The starting design is a 117-residue nanobody against the bacterial addiction module toxin RelE.

Target sequence: MLDIEYTTQFKKDLKRALRRQKSLKKIQDIMEKIANEESLEKKLLDHPLTGEWRGFRELHIEPDWLLIYEITSNNKTVIFTRTGTHSDLF

Starting design: QLQLVESGGGLVQAGGSLRLSCTASGPTASMGWFRQGPGKEREFVAYISDDGGITYYADSVKGRFTISRDNAKNTLYLQMNSLKSEDTAVYYCAALYLPGSVIMNVWGKGTRVTVSS

Predicted starting complex, target first:
Amino acid sequence: MLDIEYTTQFKKDLKRALRRQKSLKKIQDIMEKIANEESLEKKLLDHPLTGEWRGFRELHIEPDWLLIYEITSNNKTVIFTRTGTHSDLF
Amino acid sequence: QLQLVESGGGLVQAGGSLRLSCTASGPTASMGWFRQGPGKEREFVAYISDDGGITYYADSVKGRFTISRDNAKNTLYLQMNSLKSEDTAVYYCAALYLPGSVIMNVWGKGTRVTVSS
Repeated sequence: MLDIEYTTQFKKDLKRALRRQKSLKKIQDIMEKIANEESLEKKLLDHPLTGEWRGFRELHIEPDWLLIYEITSNNKTVIFTRTGTHSDLF
Repeated sequence: QLQLVESGGGLVQAGGSLRLSCTASGPTASMGWFRQGPGKEREFVAYISDDGGITYYADSVKGRFTISRDNAKNTLYLQMNSLKSEDTAVYYCAALYLPGSVIMNVWGKGTRVTVSS
């Protein structure tokens, strides 16, 4: 089981998503699976970022709801980094 | 530090096509196109993942616009077909990038597209 960390920006992102009536349970279930190193459903399109972004991953909770997270190089910590619509992330 | 420069905007007749380009000064992760029409708020147009394998489009452009990227050239594209007057806007390129351990974003200055009837 990975140690869990959240960025300040992720906490702000999550509050915005919840004010828009997005499901807290849905993202919590996904984050729990990530922290427990469980397999994710293929529909989430979870994939690693490449090059300088090594360690970062991106998935789609819904078609227009993204989650960006990092697995640290020692494989002991997950850092939940950003979440939101495609528009929110830019 | 990271800079995005859009090009390819211009005047085009309705039904026509136009291809926008956006050159980044260095490597990026996910990228997107946005636009702002006269008197309107900026709106999302299209998204592409870092390797180009995943794309997502606003409903208003789906089937007409195609986002693509060439990572060897650090360049993002938007092929715009079957243009309508409501596509008239300033088009902005945006990118995510990672200086150190923090994900950041950057925007271009935009390129103007005018669709005449």

Numbering is sequential along each chain, not by an antibody scheme. The binder surrounds target Phe90 with Phe34, Tyr47, Ala94, Leu96, Asn105 and Trp107. Its Ser30 and Tyr47 hydrogen-bond to target Glu58, while its Leu98 and Ile103 lie against target Trp53 and Phe56. All structures and binding effects here are computed rather than measured, and may be mistaken. Each variant modifies the working design, the best so far.

## Variant 1

Binder Tyr56 rests on target Pro63, Asp64 and His86, Ser101 grazes target Phe56, and Asn105 hydrogen-bonds to target Phe90's backbone. What do Y56T, S101R and N105S do together?

Prediction: Binding is predicted to be much stronger, and this becomes the working design. Arg101 forms a salt bridge with target Glu70, lies on Phe56 and hydrogen-bonds to the Glu52 and Arg54 backbone. Thr56 meets target His60, and Ser105 still touches Phe90. The charge pairing plausibly helps, though the replacements share the credit.

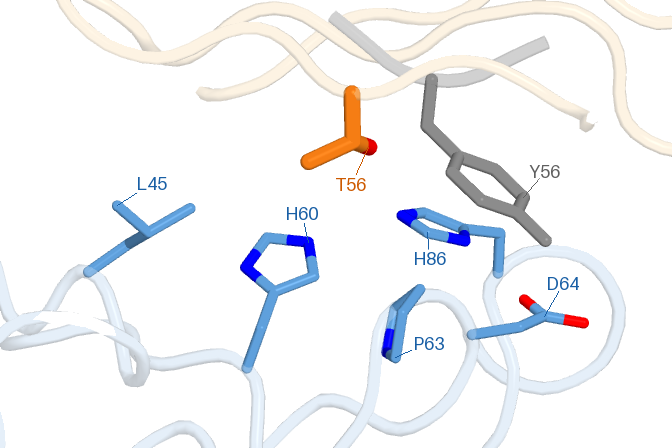
Y56T near target His60, Pro63, Asp64 and His86, with the old side chain gray, the new orange and target residues blue. The close-ups each come from a single predicted structure, whose polar contacts are dashed; a bond that most other predictions lack is treated as absent in the text.

## Variant 2

Binder Ser30 and Tyr47 hydrogen-bond to target Glu58, and Leu98 covers target Trp53 and Phe56. How do S30H, Y47F and L98G fare?

Prediction: Predicted binding is much weaker. His30 keeps a bond to Glu58, but Phe47 has no hydroxyl for target Glu58 or His47, and Gly98 hardly reaches Trp53. Either loss could contribute.

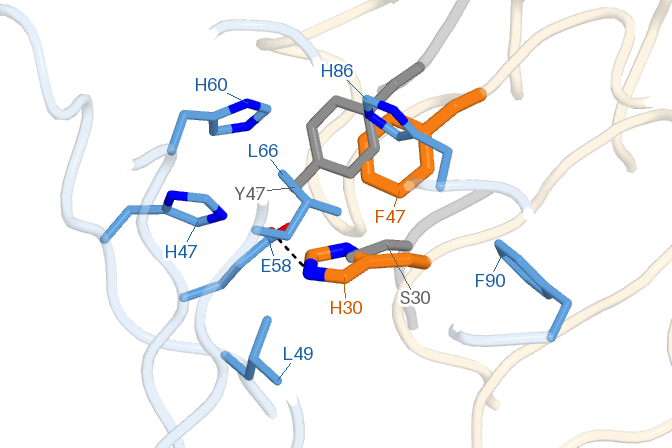
Y47F and S30H near target His47, Leu49 and Glu58.

## Variant 3

Binder Thr28 grazes target Trp53, Ser49 touches target His47, and Asp50 hydrogen-bonds to target Thr50. What follows from T28I, S49I and D50Q?

Prediction: Predicted binding is essentially unchanged, so the working design stays. Ile28 makes no lasting contact, Ile49 still touches His47, and Gln50 bonds to Thr50's backbone but not its side chain. These positions may be tolerant, or the effects may cancel.

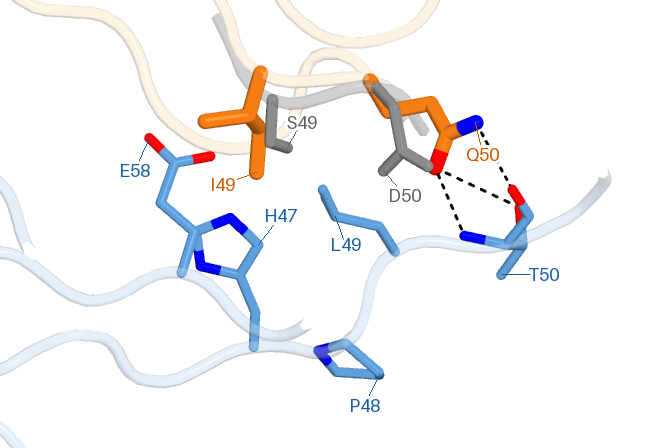
D50Q and S49I beside target His47, Leu49 and Thr50.

## Variant 4

Binder Thr56 touches target His60, Arg101 pairs with target Glu70, and Ile103 lies against target Phe56, Ile68, Thr81 and Arg82. What about T56Y, R101S and I103L?

Prediction: Much weaker binding is predicted, with no reliable placement of the binder. Serine cannot form the salt bridge, but there are no contacts to establish a cause.

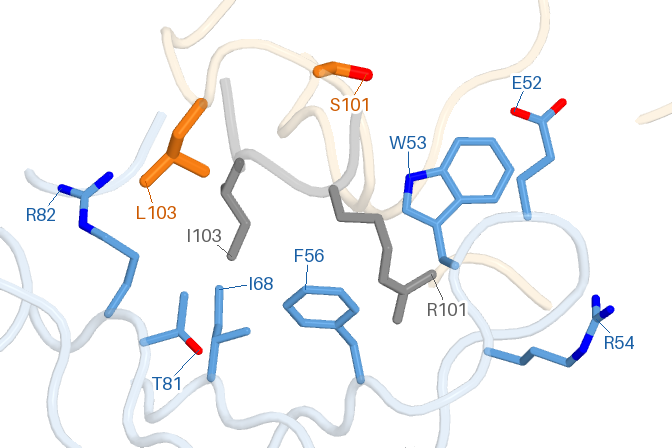
I103L and R101S, overlaid on the earlier pose, near target Phe56, Ile68 and Thr81.

## Variant 5

Binder Gly32 only brushes target Phe90. What happens with G32N?

Prediction: Predicted binding weakens. Asn32 reaches target His86 and Phe90, but binder Tyr47 loses Phe90 and binder Thr56 loses target His60. The added side chain probably crowds its neighbours.

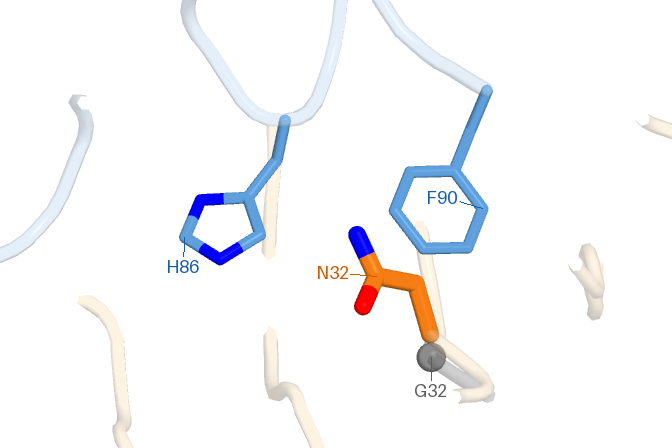
G32N beside target His86 and Phe90.

## Variant 6

Binder Arg101 lies on target Phe56 and pairs with Glu70. How does R101E compare?

Prediction: This gives much weaker predicted binding, and no dependable pose emerges. Glutamate would face a like charge in Glu70, so repulsion likely takes the place of attraction.

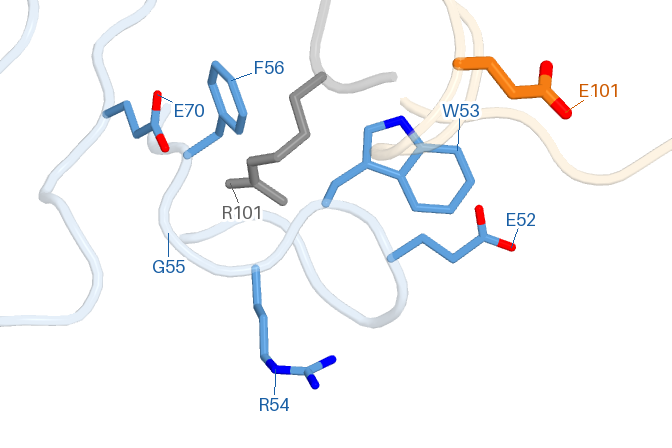
R101E, overlaid on the earlier pose, near target Glu52, Phe56 and Glu70.

## Variant 7

Binder Ala95 makes only glancing contact with target Phe90. What does A95L do?

Prediction: Predicted binding is far weaker. The binder cannot be placed with confidence, so contacts offer no explanation. Leucine may be too bulky between binder Ala94 and Leu96, which both rest on Phe90.

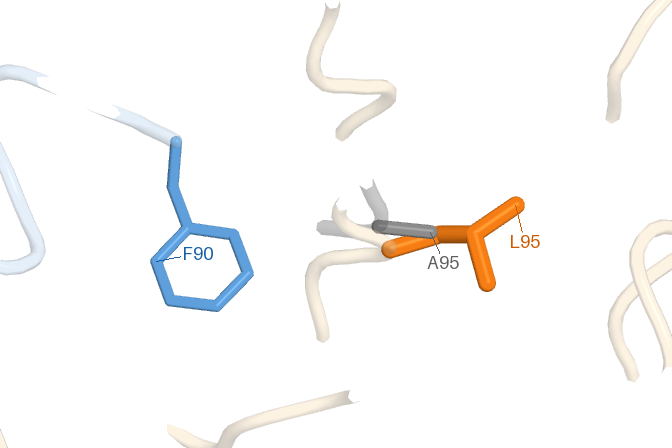
A95L near target Phe90.

## Variant 8

Binder Leu98 sits against target Trp53 and Phe56. What is the effect of L98I?

Prediction: Predicted binding is stronger, and Ile98 joins the working design. It touches the same residues, so the contacts leave the gain unexplained. Isoleucine branches closer to the backbone, which may fit these aromatic rings better or steady the loop.

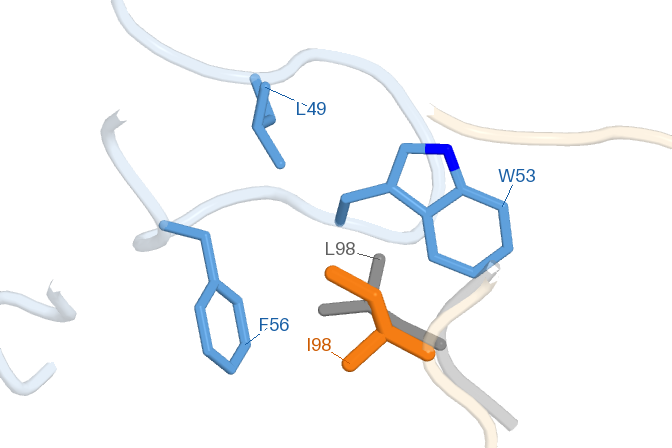
L98I beside target Trp53 and Phe56.

## Variant 9

Binder Thr28 now makes a backbone hydrogen bond to target Trp53, Ser30 bonds to target Glu58, and Arg101 pairs with target Glu70. Where do T28S, S30A and R101G lead?

Prediction: They lead to much weaker predicted binding. Each new residue merely skims the target. Losing the hydrogen bonds and salt bridge is the likely cause, though their shares cannot be separated.

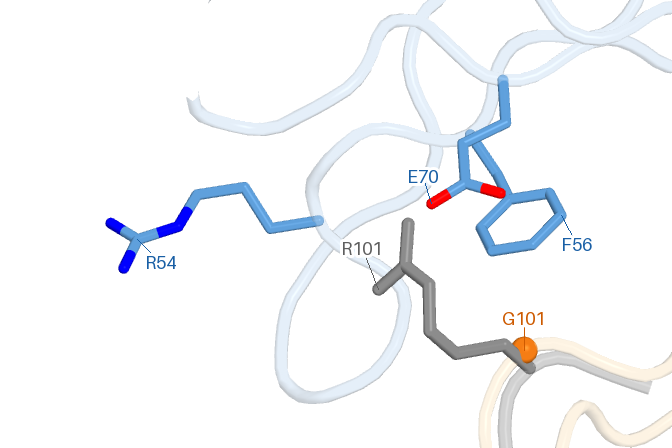
R101G near target Arg54, Phe56 and Glu70.

## Variant 10

Binder Ala29 rests on target Trp53. How does A29M fare?

Prediction: Far weaker binding is expected. Met29 touches target Leu49 as well as Trp53, but binder Ser49 leaves target His47, and binder Thr56 loses the hydrogen bond it now makes to target His86. The longer side chain may nudge the binder out of position.

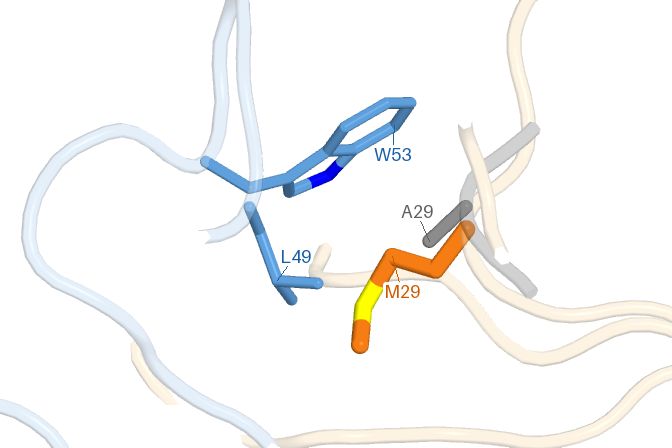
A29M beside target Leu49 and Trp53.

## Variant 11

Binder Tyr47 hydrogen-bonds to target Glu58 and nestles among His60, Leu66, His86 and Phe90. What comes of Y47I?

Prediction: Predicted binding becomes much weaker. Ile47 keeps only His86 and Phe90. This partly polar site appears to need tyrosine's reach and hydroxyl, beyond simple hydrophobic bulk.

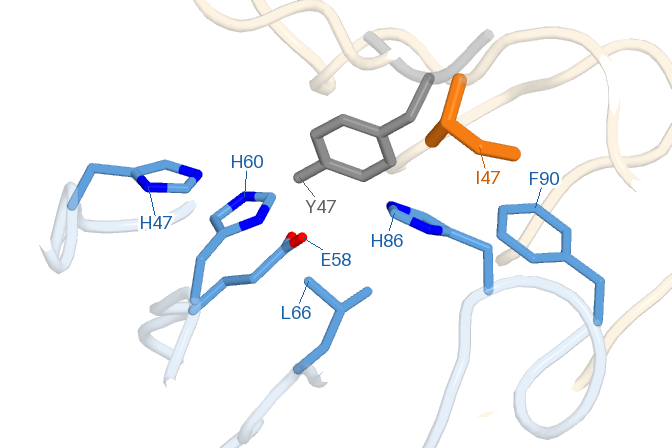
Y47I among target Glu58, His60, Leu66, His86 and Phe90.

## Variant 12

Binder Tyr47 again spans target Glu58 and the patch around Phe90. What does Y47K do?

Prediction: The result is weaker predicted binding. The modelled pose shifts, with Lys47 pairing with target Glu38 and bonding to Asn36's backbone, while binder Thr28, Ser49 and Ile54 lose contacts. The new salt bridge apparently cannot make up for the ring's fit.

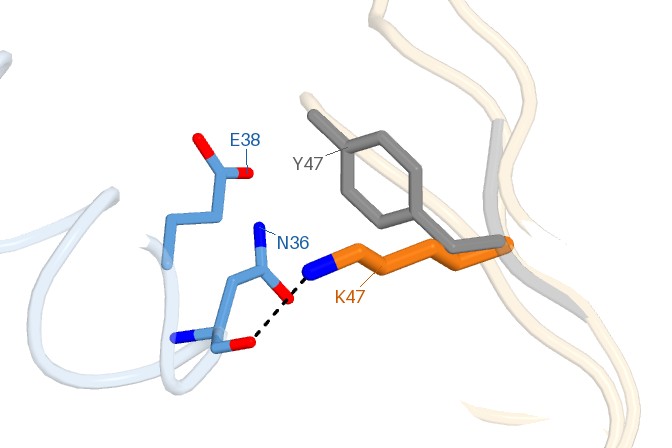
Y47K near target Asn36 and Glu38, with the old binder overlaid on the new pose.

## Variant 13

Binder Thr56 hydrogen-bonds to target His86. What does T56Y do alone?

Prediction: Binding is predicted to be weaker. Tyr56 leans on target Asp64 and His86 without that bond, and binder Phe34 loses touch with His86. A compact polar side chain seems to let the binder settle better here.

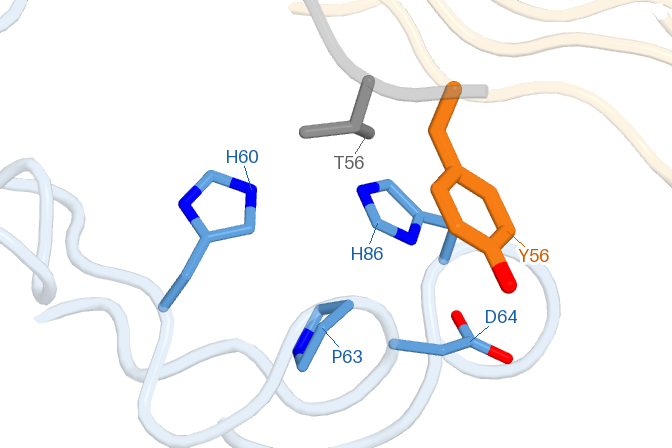
T56Y beside target Asp64 and His86.

## Variant 14

Binder Thr56 bonds to target His86, Ile98 covers target Trp53 and Phe56, and Ser105 touches target Phe90. How do T56Y, I98L and S105N combine?

Prediction: Together they make predicted binding much weaker. Tyr56 loses the His86 bond and binder Thr28 its bond to Trp53, although Asn105 gains one to Phe90's backbone. Tyr56 and Leu98 are each disfavored in single comparisons and probably contribute; the role of Asn105 is unresolved.

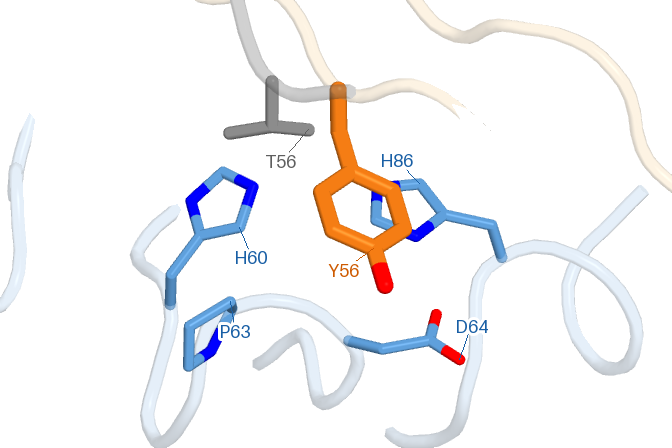
T56Y near target Pro63, Asp64 and His86.

## Variant 15

Binder Leu96 lies against target Phe90. What happens with L96V?

Prediction: Predicted binding is much weaker. Val96 still touches Phe90, so the contacts do not account for the drop. The shorter side chain may fill the space less snugly.

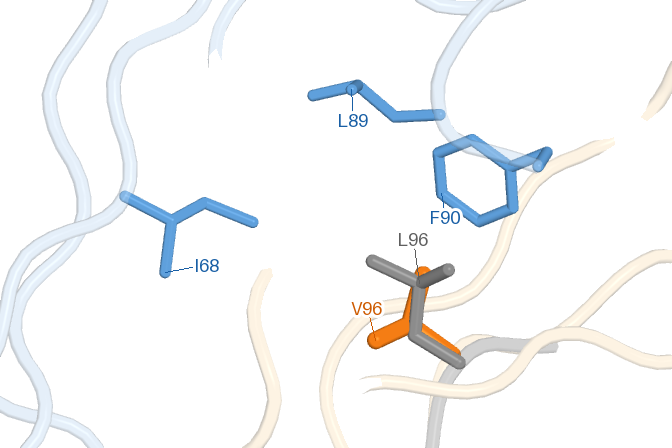
L96V near target Ile68, Leu89 and Phe90.

## Variant 16

Binder Ser30, Leu96 and Arg101 engage target Glu58, Phe90 and Glu70, respectively. What results from S30D, L96R and R101G?

Prediction: Much weaker binding is predicted. Arg96 forms a salt bridge with Glu58, but Asp30 brings a like charge close to that glutamate, and Gly101 gives up Glu70. Repulsion and the lost pairing may outweigh the new bridge.

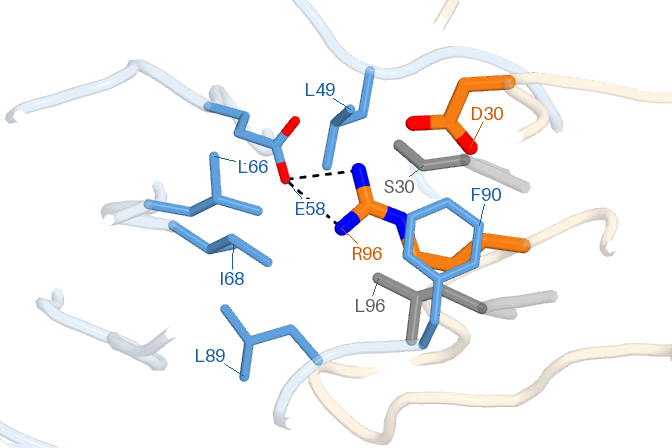
L96R and S30D near target Glu58 and Phe90.

## What the target favors

The best design overall is variant 8, carrying Y56T, L98I, S101R and N105S. Its predicted binding is much stronger than the starting design's, and its interface is modelled with moderate confidence.

Final design: QLQLVESGGGLVQAGGSLRLSCTASGPTASMGWFRQGPGKEREFVAYISDDGGITTYADSVKGRFTISRDNAKNTLYLQMNSLKSEDTAVYYCAALYIPGRVIMSVWGKGTRVTVSS

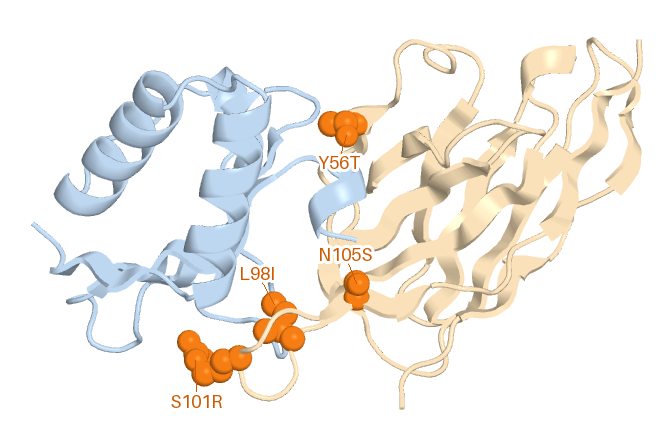
The final complex, with the target pale blue, the binder pale orange and side chains that differ from the start as orange spheres.

The predictions favor closely fitted hydrophobic side chains on the target's aromatic rings: binder Leu96 against Phe90, and binder Ile98 against Trp53 and Phe56. They also favor complementary partners for its polar residues: binder Arg101 for Glu70, binder Thr56 for His86, and binder Tyr47, probably with Ser30, for Glu58.

On the binder, they disfavor added bulk at Ala29, Gly32 and Ala95, a shorter side chain at 96, loss of the tyrosine at 47, and negative charge facing the target's glutamates. Extra contacts appear to offer little when they displace those already in place.